Designing a nanobody against a Caenorhabditis acyl carrier protein

The starting design is a nanobody (VHH) that rests its three binding loops, CDR1 to CDR3, on a largely helical face of an acyl carrier protein from Caenorhabditis. All structures and changes in binding described here are a computational model's predictions, not experimental observations.

Target sequence: MFEEYLNAPTVEGKVQQLIGFLVQKDASEIGNDFAFRDEDPDRAEYFNTMIAEALTSFFNVPSDLSDVEPLNTVQDIVDRINNAE

Starting nanobody: QWQLVESGGGLVQAGGSLRLSCTASGRMSDLRAVGWYRQTAGNEREWVAYIAVFGFTRYADSVKGRFTISRDNAKNTVYLQMNSLKPEDTAVYYCAALNRPPTSFRDPSSYNSWGQGTPVTVSS

Structure prediction before any mutation:
Amino acid sequence: MFEEYLNAPTVEGKVQQLIGFLVQKDASEIGNDFAFRDEDPDRAEYFNTMIAEALTSFFNVPSDLSDVEPLNTVQDIVDRINNAE
Amino acid sequence: QWQLVESGGGLVQAGGSLRLSCTASGRMSDLRAVGWYRQTAGNEREWVAYIAVFGFTRYADSVKGRFTISRDNAKNTVYLQMNSLKPEDTAVYYCAALNRPPTSFRDPSSYNSWGQGTPVTVSS
Repeated sequence: MFEEYLNAPTVEGKVQQLIGFLVQKDASEIGNDFAFRDEDPDRAEYFNTMIAEALTSFFNVPSDLSDVEPLNTVQDIVDRINNAE
Repeated sequence: QWQLVESGGGLVQAGGSLRLSCTASGRMSDLRAVGWYRQTAGNEREWVAYIAVFGFTRYADSVKGRFTISRDNAKNTVYLQMNSLKPEDTAVYYCAALNRPPTSFRDPSSYNSWGQGTPVTVSS
């Protein structure tokens, strides 16, 4: 399921694809400093749910909603993935 | 919007099983989520489950472990497998579709297309 959508060769590319999907933008528009929460603060539950599931099920970084709440940029997500290695 | 048709409802004994189907007019893979809701007379619609485009699923506590939502994109259909049914599961079941970023996958106001409903009765 995730593999159909998150197929870039790098962790950064996959996270850019994830965030692009969540905000309805192409991954090429999503830089690592992209602050996805600033664009729509009313969608915190949506972001937290989708990011937590992707981290846990696709990236194998067990994450609950409280782990995801402080993550604000693509780079924050990438750092969490790389630091869990 | 998307047209959705539910089927598979009926009468079943407590402890029994039913599988509901929700077939969409457009490509199921283009939807961000499909959810199931249920409603009893005189009450608000209750969220039951949803499946998101990535295959992510969530369930209401009252059905967790008994109900399973699944999707067949080739048939443009979402299923709700309902096992170990209880009289409390008696309701009209609705499927709903969502094609834009929601505020919540559980909030019925986030869903912009609804089916007609399929009645389920669980006798004791």

Numbering runs sequentially along each chain, not by an antibody scheme, and residues are the nanobody's unless assigned to the target. In CDR1, Arg32 hydrogen-bonds to the target's Tyr46 and Phe21 backbone. In CDR2, Val53 and Phe54 meet a hydrophobic target patch formed by Phe2, Tyr5, Leu18, Phe21 and Met50. In CDR3, Pro101, Pro102 and Phe105 gather around target Tyr46. Each variant is made from and compared with the baseline, the best design so far.

What happens with phenylalanine in place of Ser29 in CDR1 and lysine in place of Thr103 in CDR3? The variant is less likely to bind, by the model. Both original residues only graze the target, and the variant has no reliable pose, so contacts do not explain the decline.

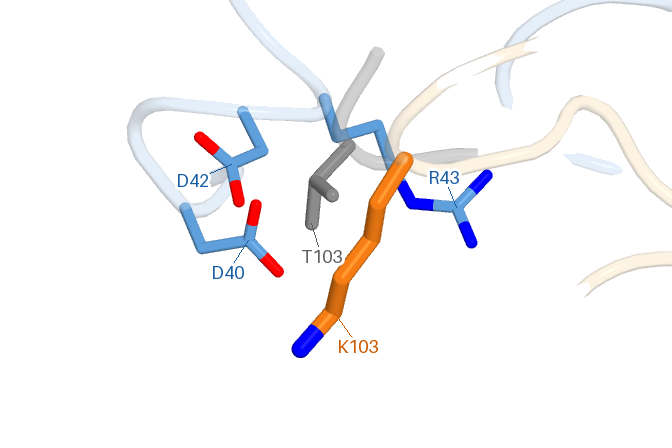
Lysine (new, orange) in place of Thr103 (old, gray), with target Asp40, Asp42 and Arg43 in blue. Dashes in these pictures mark polar contacts in a single prediction; the discussion ignores those that don't recur across predictions.

How does the design fare with tyrosine in place of Phe56 in CDR2 and proline in place of Arg106 in CDR3? The model finds it less likely to bind. Phe56 lies against target Thr49 and Glu53, while Arg106 has no lasting contact. The new pose is uncertain, but the added hydroxyl may fit poorly, or proline may distort CDR3.

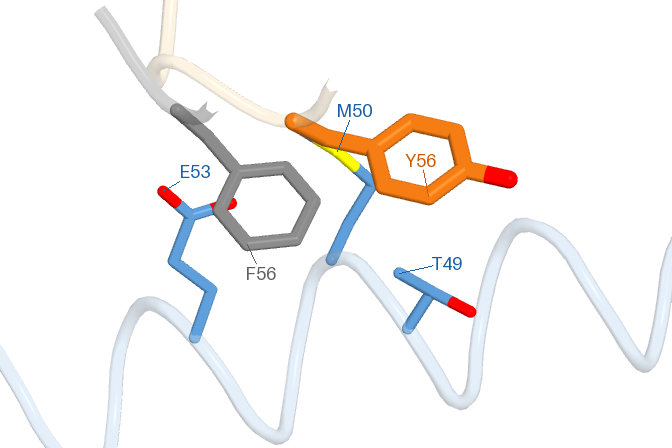
Tyrosine in place of Phe56, with target Thr49, Met50 and Glu53.

What follows from aspartate in place of Pro101 and asparagine in place of Ser104, both in CDR3? Binding is predicted to be less likely. Pro101 touches target Gln24, Arg43 and Tyr46 and hydrogen-bonds to that arginine through its backbone, whereas Ser104 is peripheral. The variant cannot be placed confidently, perhaps because the loop needs proline's rigid ring.

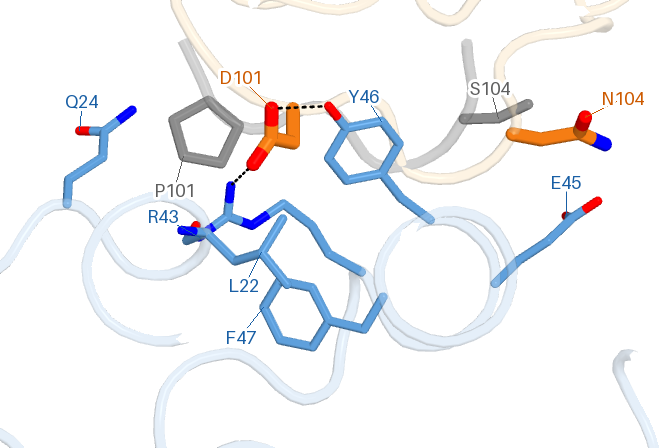
Aspartate in place of Pro101 and asparagine in place of Ser104, with target Gln24, Arg43, Glu45 and Tyr46.

What about tryptophan in place of Phe56 with alanine in place of Pro101? By the model, this pair is less likely to bind. Tryptophan adds bulk where the old ring meets target Thr49 and Glu53, and alanine removes a ring that rests on target Tyr46. Either could be responsible, and no dependable pose separates them.

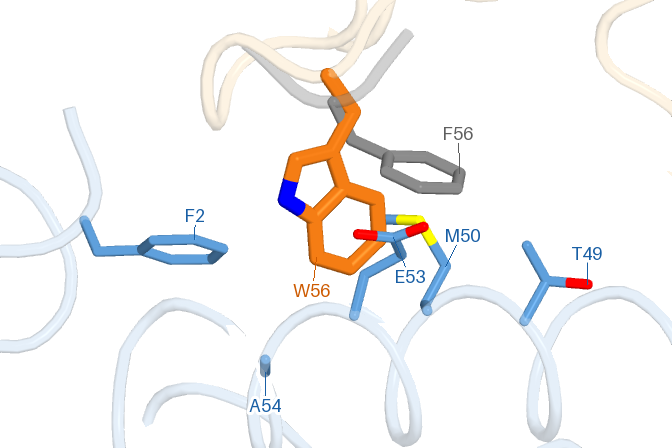
Tryptophan in place of Phe56, with target Thr49, Met50 and Glu53.

What is the effect of asparagine in place of Thr103 and tyrosine in place of Phe105? The variant is computed to be less likely to bind. Phe105 lies on target Tyr46 and Met50, where a hydroxyl might be costly to bury. That remains a guess, since the pose is unresolved and two residues change.

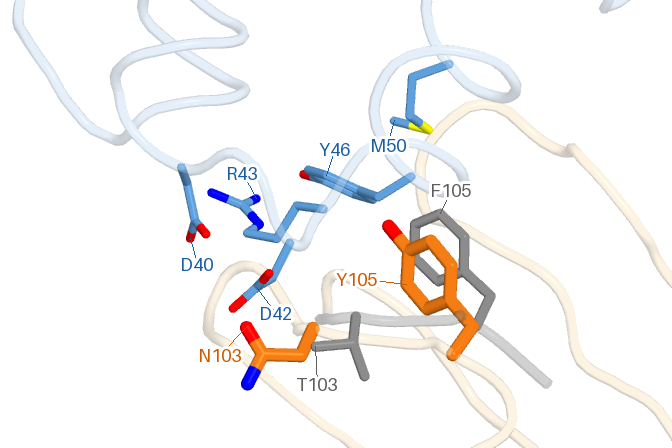
Tyrosine in place of Phe105 and asparagine in place of Thr103, with target Asp42, Arg43, Tyr46 and Met50.

What if phenylalanine in place of Ser29 and lysine in place of Thr103 are joined by threonine in place of Ala52 in CDR2? This variant is more likely to bind, by the model, and becomes the baseline. Thr52 reaches target Met50, where alanine had no steady contact. Phe29 settles against target Phe2 and Tyr5, while Lys103 only brushes the surface.

The pose also shifts. Phe54 gains target Leu22 and Phe58, and Phe105 gains target Thr49, while Val53 and Phe54 leave target Tyr5 and Pro102 loses its backbone hydrogen bond to target Arg43. Only Thr52 distinguishes this variant from the first, so it makes the difference in this combination, plausibly by filling space beside the methionine.

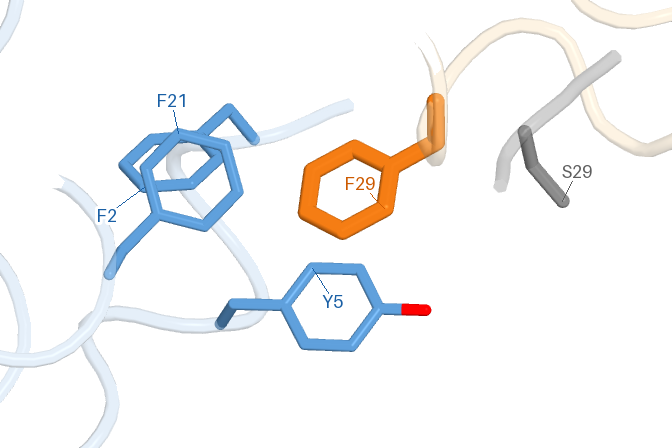
Phenylalanine in place of Ser29, with target Phe2, Tyr5 and Phe21.

How do leucine in place of Phe54, tryptophan in place of Pro101 and aspartate in place of Pro102 perform? The model makes binding far less likely and offers no trustworthy pose. Phe54 sits among target Phe2, Leu18, Phe21, Leu22, Met50, Ala54 and Phe58. Leucine may underfill that pocket, and losing both prolines may loosen CDR3 at target Tyr46.

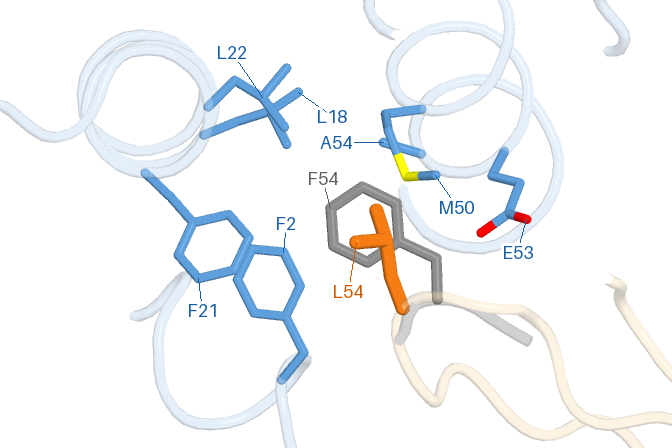
Leucine in place of Phe54, with target Phe2, Leu18, Phe21, Leu22 and Met50.

What comes of isoleucine in place of both Arg32 in CDR1 and Leu98 in CDR3? Binding becomes more likely in the model, and both replacements are carried forward. Ile32 keeps contact with target Tyr46 but gives up arginine's hydrogen bonds and its contact with target Phe21. Position 98 stays off the interface, Phe29 loses target Phe2, and Phe54 loses target Leu22. These losses do not explain the gain, though a compact nonpolar side chain may be easier to bury here than a charged one.

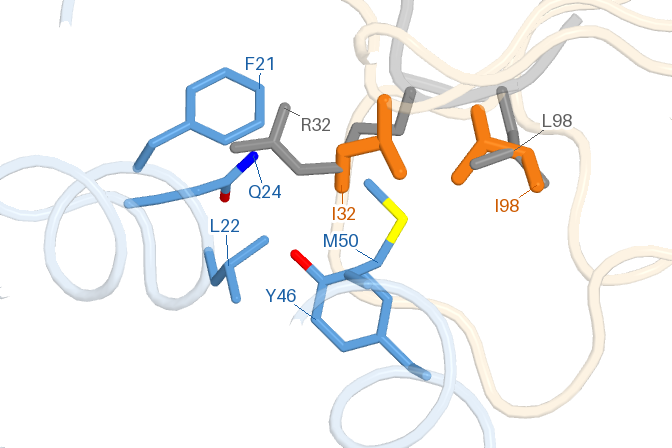
Isoleucine in place of Arg32 and of Leu98, with target Phe21, Gln24 and Tyr46.

What happens with tyrosine in place of Val53, asparagine in place of Phe56 and tyrosine in place of Lys103? The result is far less likely to bind, by the model. Tyr53 adds target Tyr5, but Asn56 loses target Ser57 and Phe54 loses target Phe58. Tyr103 touches target Asp42 and Arg43, yet cannot form the salt bridge that Lys103 now makes with that aspartate. The lost charge pair and packing may outweigh the additions.

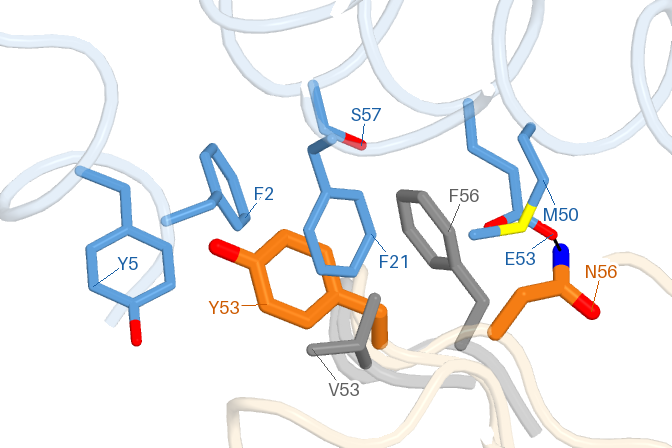
Tyrosine in place of Val53 and asparagine in place of Phe56, with target Tyr5, Phe21, Glu53 and Ser57.

What does arginine in place of both Leu31 in CDR1 and Asn99 in CDR3 do? It leaves the design far less likely to bind, according to the model. Leu31 has no stable contact, while Asn99 makes a backbone hydrogen bond with target Gln24. Two long, charged side chains might disturb the loops, but there is no reliable pose to check.

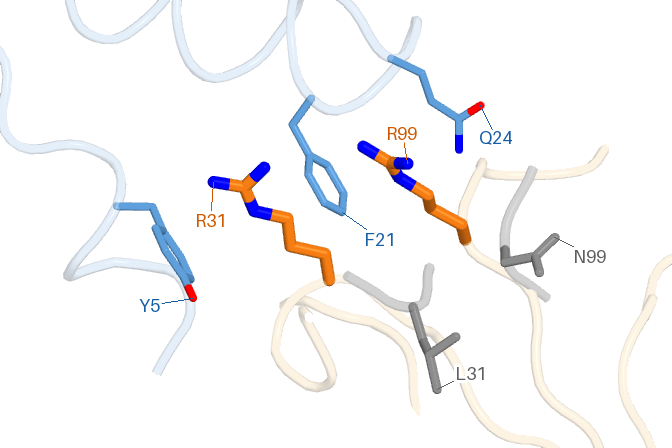
Arginine in place of Leu31 and of Asn99, laid onto the baseline's pose, with target Tyr5, Phe21 and Gln24.

How does the design respond to glycine in place of Phe56 and lysine in place of Arg106? The model finds it more likely to bind, and it becomes the baseline. The ring's contacts with target Glu53 and Ser57 give way to a backbone hydrogen bond with that glutamate. Thr52 and Phe54 now also touch it, and Phe54 regains target Leu22. Removing the side chain may let CDR2 sit closer. Position 106 has no steady contact before or after, though its contribution cannot be excluded.

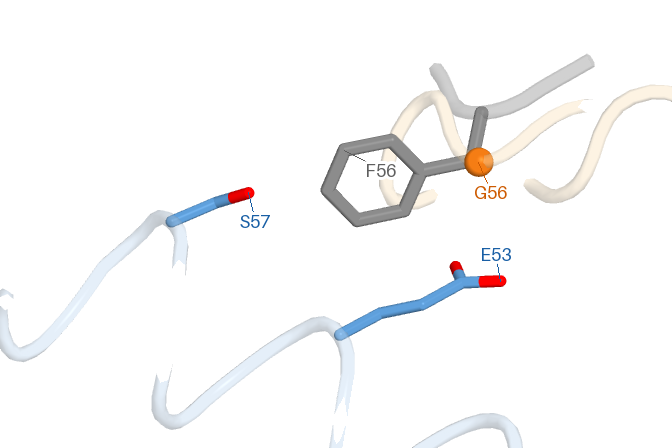
Glycine in place of Phe56, with target Glu53 and Ser57.

What about valine in place of Gly55 in CDR2 with glutamate in place of Pro102? Binding is predicted to be far less likely. Val55 loses glycine's faint contact with target Glu53, and Glu102 only skims target Tyr46, where proline rested. Ile32 gains target Phe21 and Met50, but Phe54 loses target Phe21, Leu22 and Phe58, suggesting that it is partly unseated.

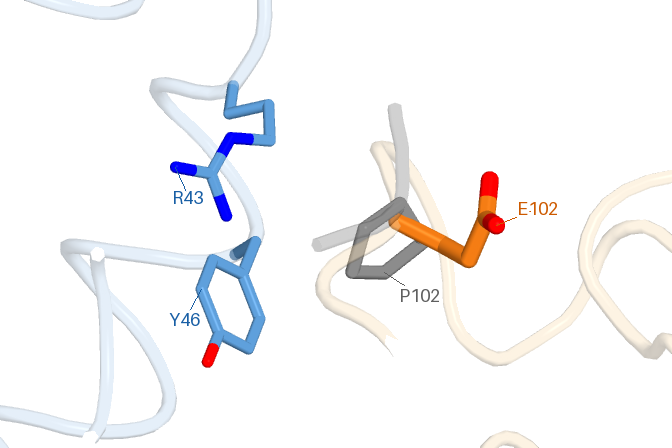
Glutamate in place of Pro102, with target Arg43 and Tyr46.

What if glutamate in place of Pro102 comes with threonine in place of Val53? By the model, this variant is far less likely to bind. The more polar Thr53 keeps target Phe21 but loses target Phe2, and Glu102 leaves target Tyr46. Ser104 gains a hydrogen bond to target Glu45, while Phe105 loses its backbone bond and packing there. Both Glu102 variants weaken this position's contact with the tyrosine, a possible shared cause.

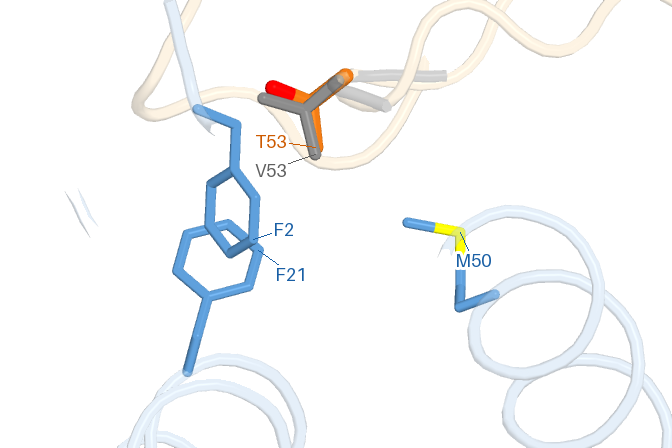
Threonine in place of Val53, with target Phe2, Phe21 and Met50.

What follows from leucine in place of Ile32, serine in place of Thr52 and tyrosine in place of Phe54? The design is computed to be far less likely to bind, and its pose is uncertain. Tyrosine would bring a hydroxyl into the mostly nonpolar pocket, serine lacks a methyl group that may help against target Met50, and leucine changes the shape facing target Tyr46. Any of these could contribute.

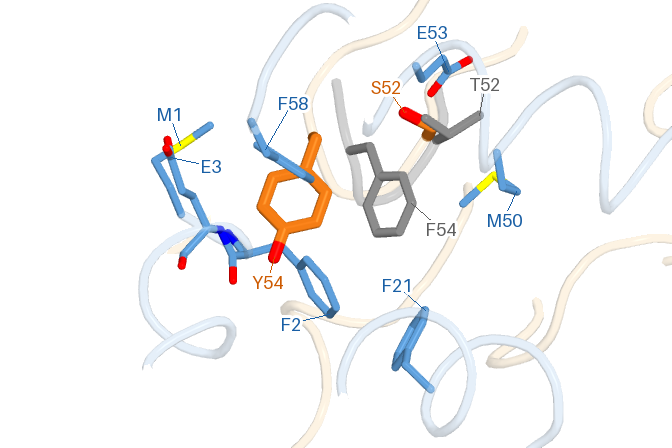
Tyrosine in place of Phe54 and serine in place of Thr52, laid onto the baseline's pose, with target Phe2, Phe21, Met50, Glu53 and Phe58.

How do serine in place of Phe54 and serine in place of Arg100 in CDR3 fare? Together they make binding far less likely in the model. Ser54 hydrogen-bonds to target Glu53 but abandons the pocket. Gly56 loses its bond to that glutamate, and Phe105 loses target Glu45. Since Arg100 only grazed target Gln24, the emptied pocket is the likelier cause.

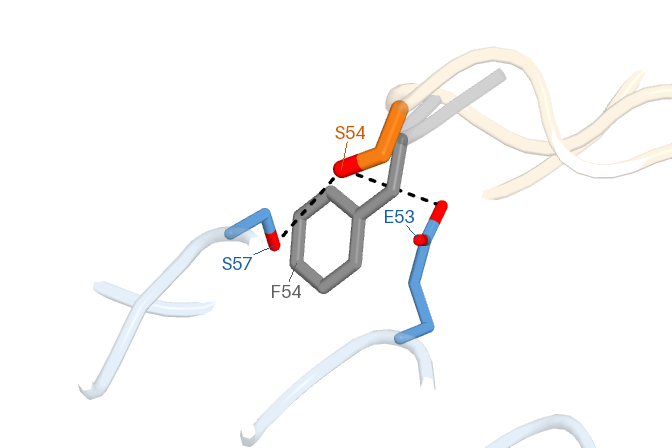
Serine in place of Phe54, with the baseline laid onto the variant's pose and target Glu53 and Ser57 drawn.

What is the effect of glutamate in place of Thr52 and methionine in place of Pro102? The variant is far less likely to bind, by the model, and cannot be placed reliably. Thr52 touches target Met50 and hydrogen-bonds to target Glu53, which could repel another glutamate. Flexible methionine may also be a poor substitute for proline against target Tyr46.

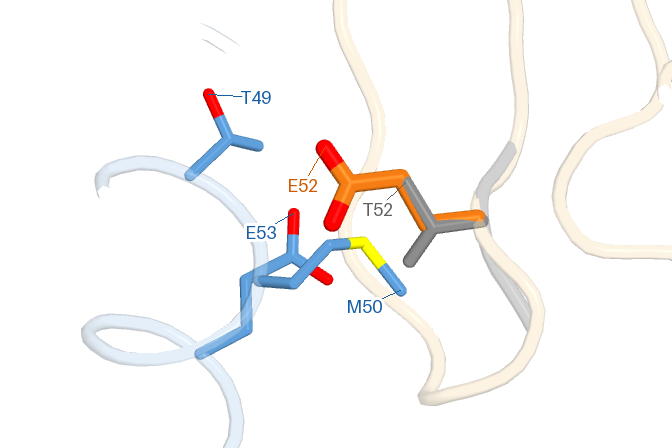
Glutamate in place of Thr52, laid onto the baseline's pose, with target Thr49, Met50 and Glu53.

The best design overall carries Phe29, Ile32, Thr52, Gly56, Ile98, Lys103 and Lys106. By the model, it is far more likely to bind than the starting design, and its interface is predicted with confidence.

Final nanobody: QWQLVESGGGLVQAGGSLRLSCTASGRMFDLIAVGWYRQTAGNEREWVAYITVFGGTRYADSVKGRFTISRDNAKNTVYLQMNSLKPEDTAVYYCAAINRPPKSFKDPSSYNSWGQGTPVTVSS

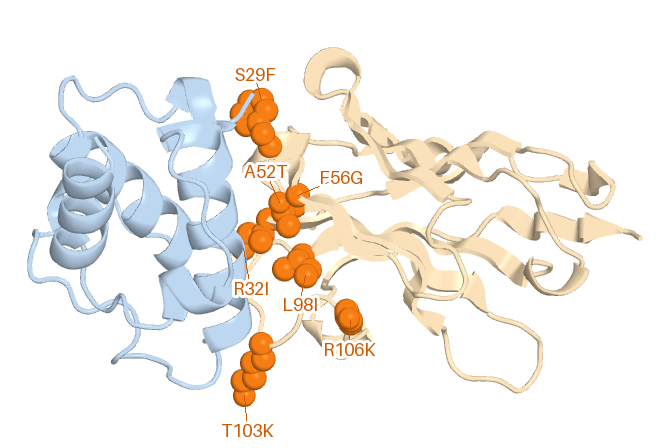
The final complex, with the target pale blue, the nanobody pale orange and side chains that differ from the start as orange spheres.

Against this target, the predictions favor two mainly hydrophobic anchors. One is Phe54 in the pocket around target Leu18, Phe21 and Met50, with Val53 and Phe29 covering nearby aromatic rings. The other surrounds target Tyr46 with nonpolar Ile32, rigid Pro101 and Pro102, and aromatic Phe105. At the edges, they favor threonine at 52 and glycine at 56, both hydrogen-bonding to target Glu53, and a positive charge at 103 facing target Asp42.

The predictions disfavor smaller or more polar residues at 54, replacing either proline, acidic residues at 52 or 102, and larger rings at 56. Because the replacements come in groups, these preferences apply most securely to the combinations tried.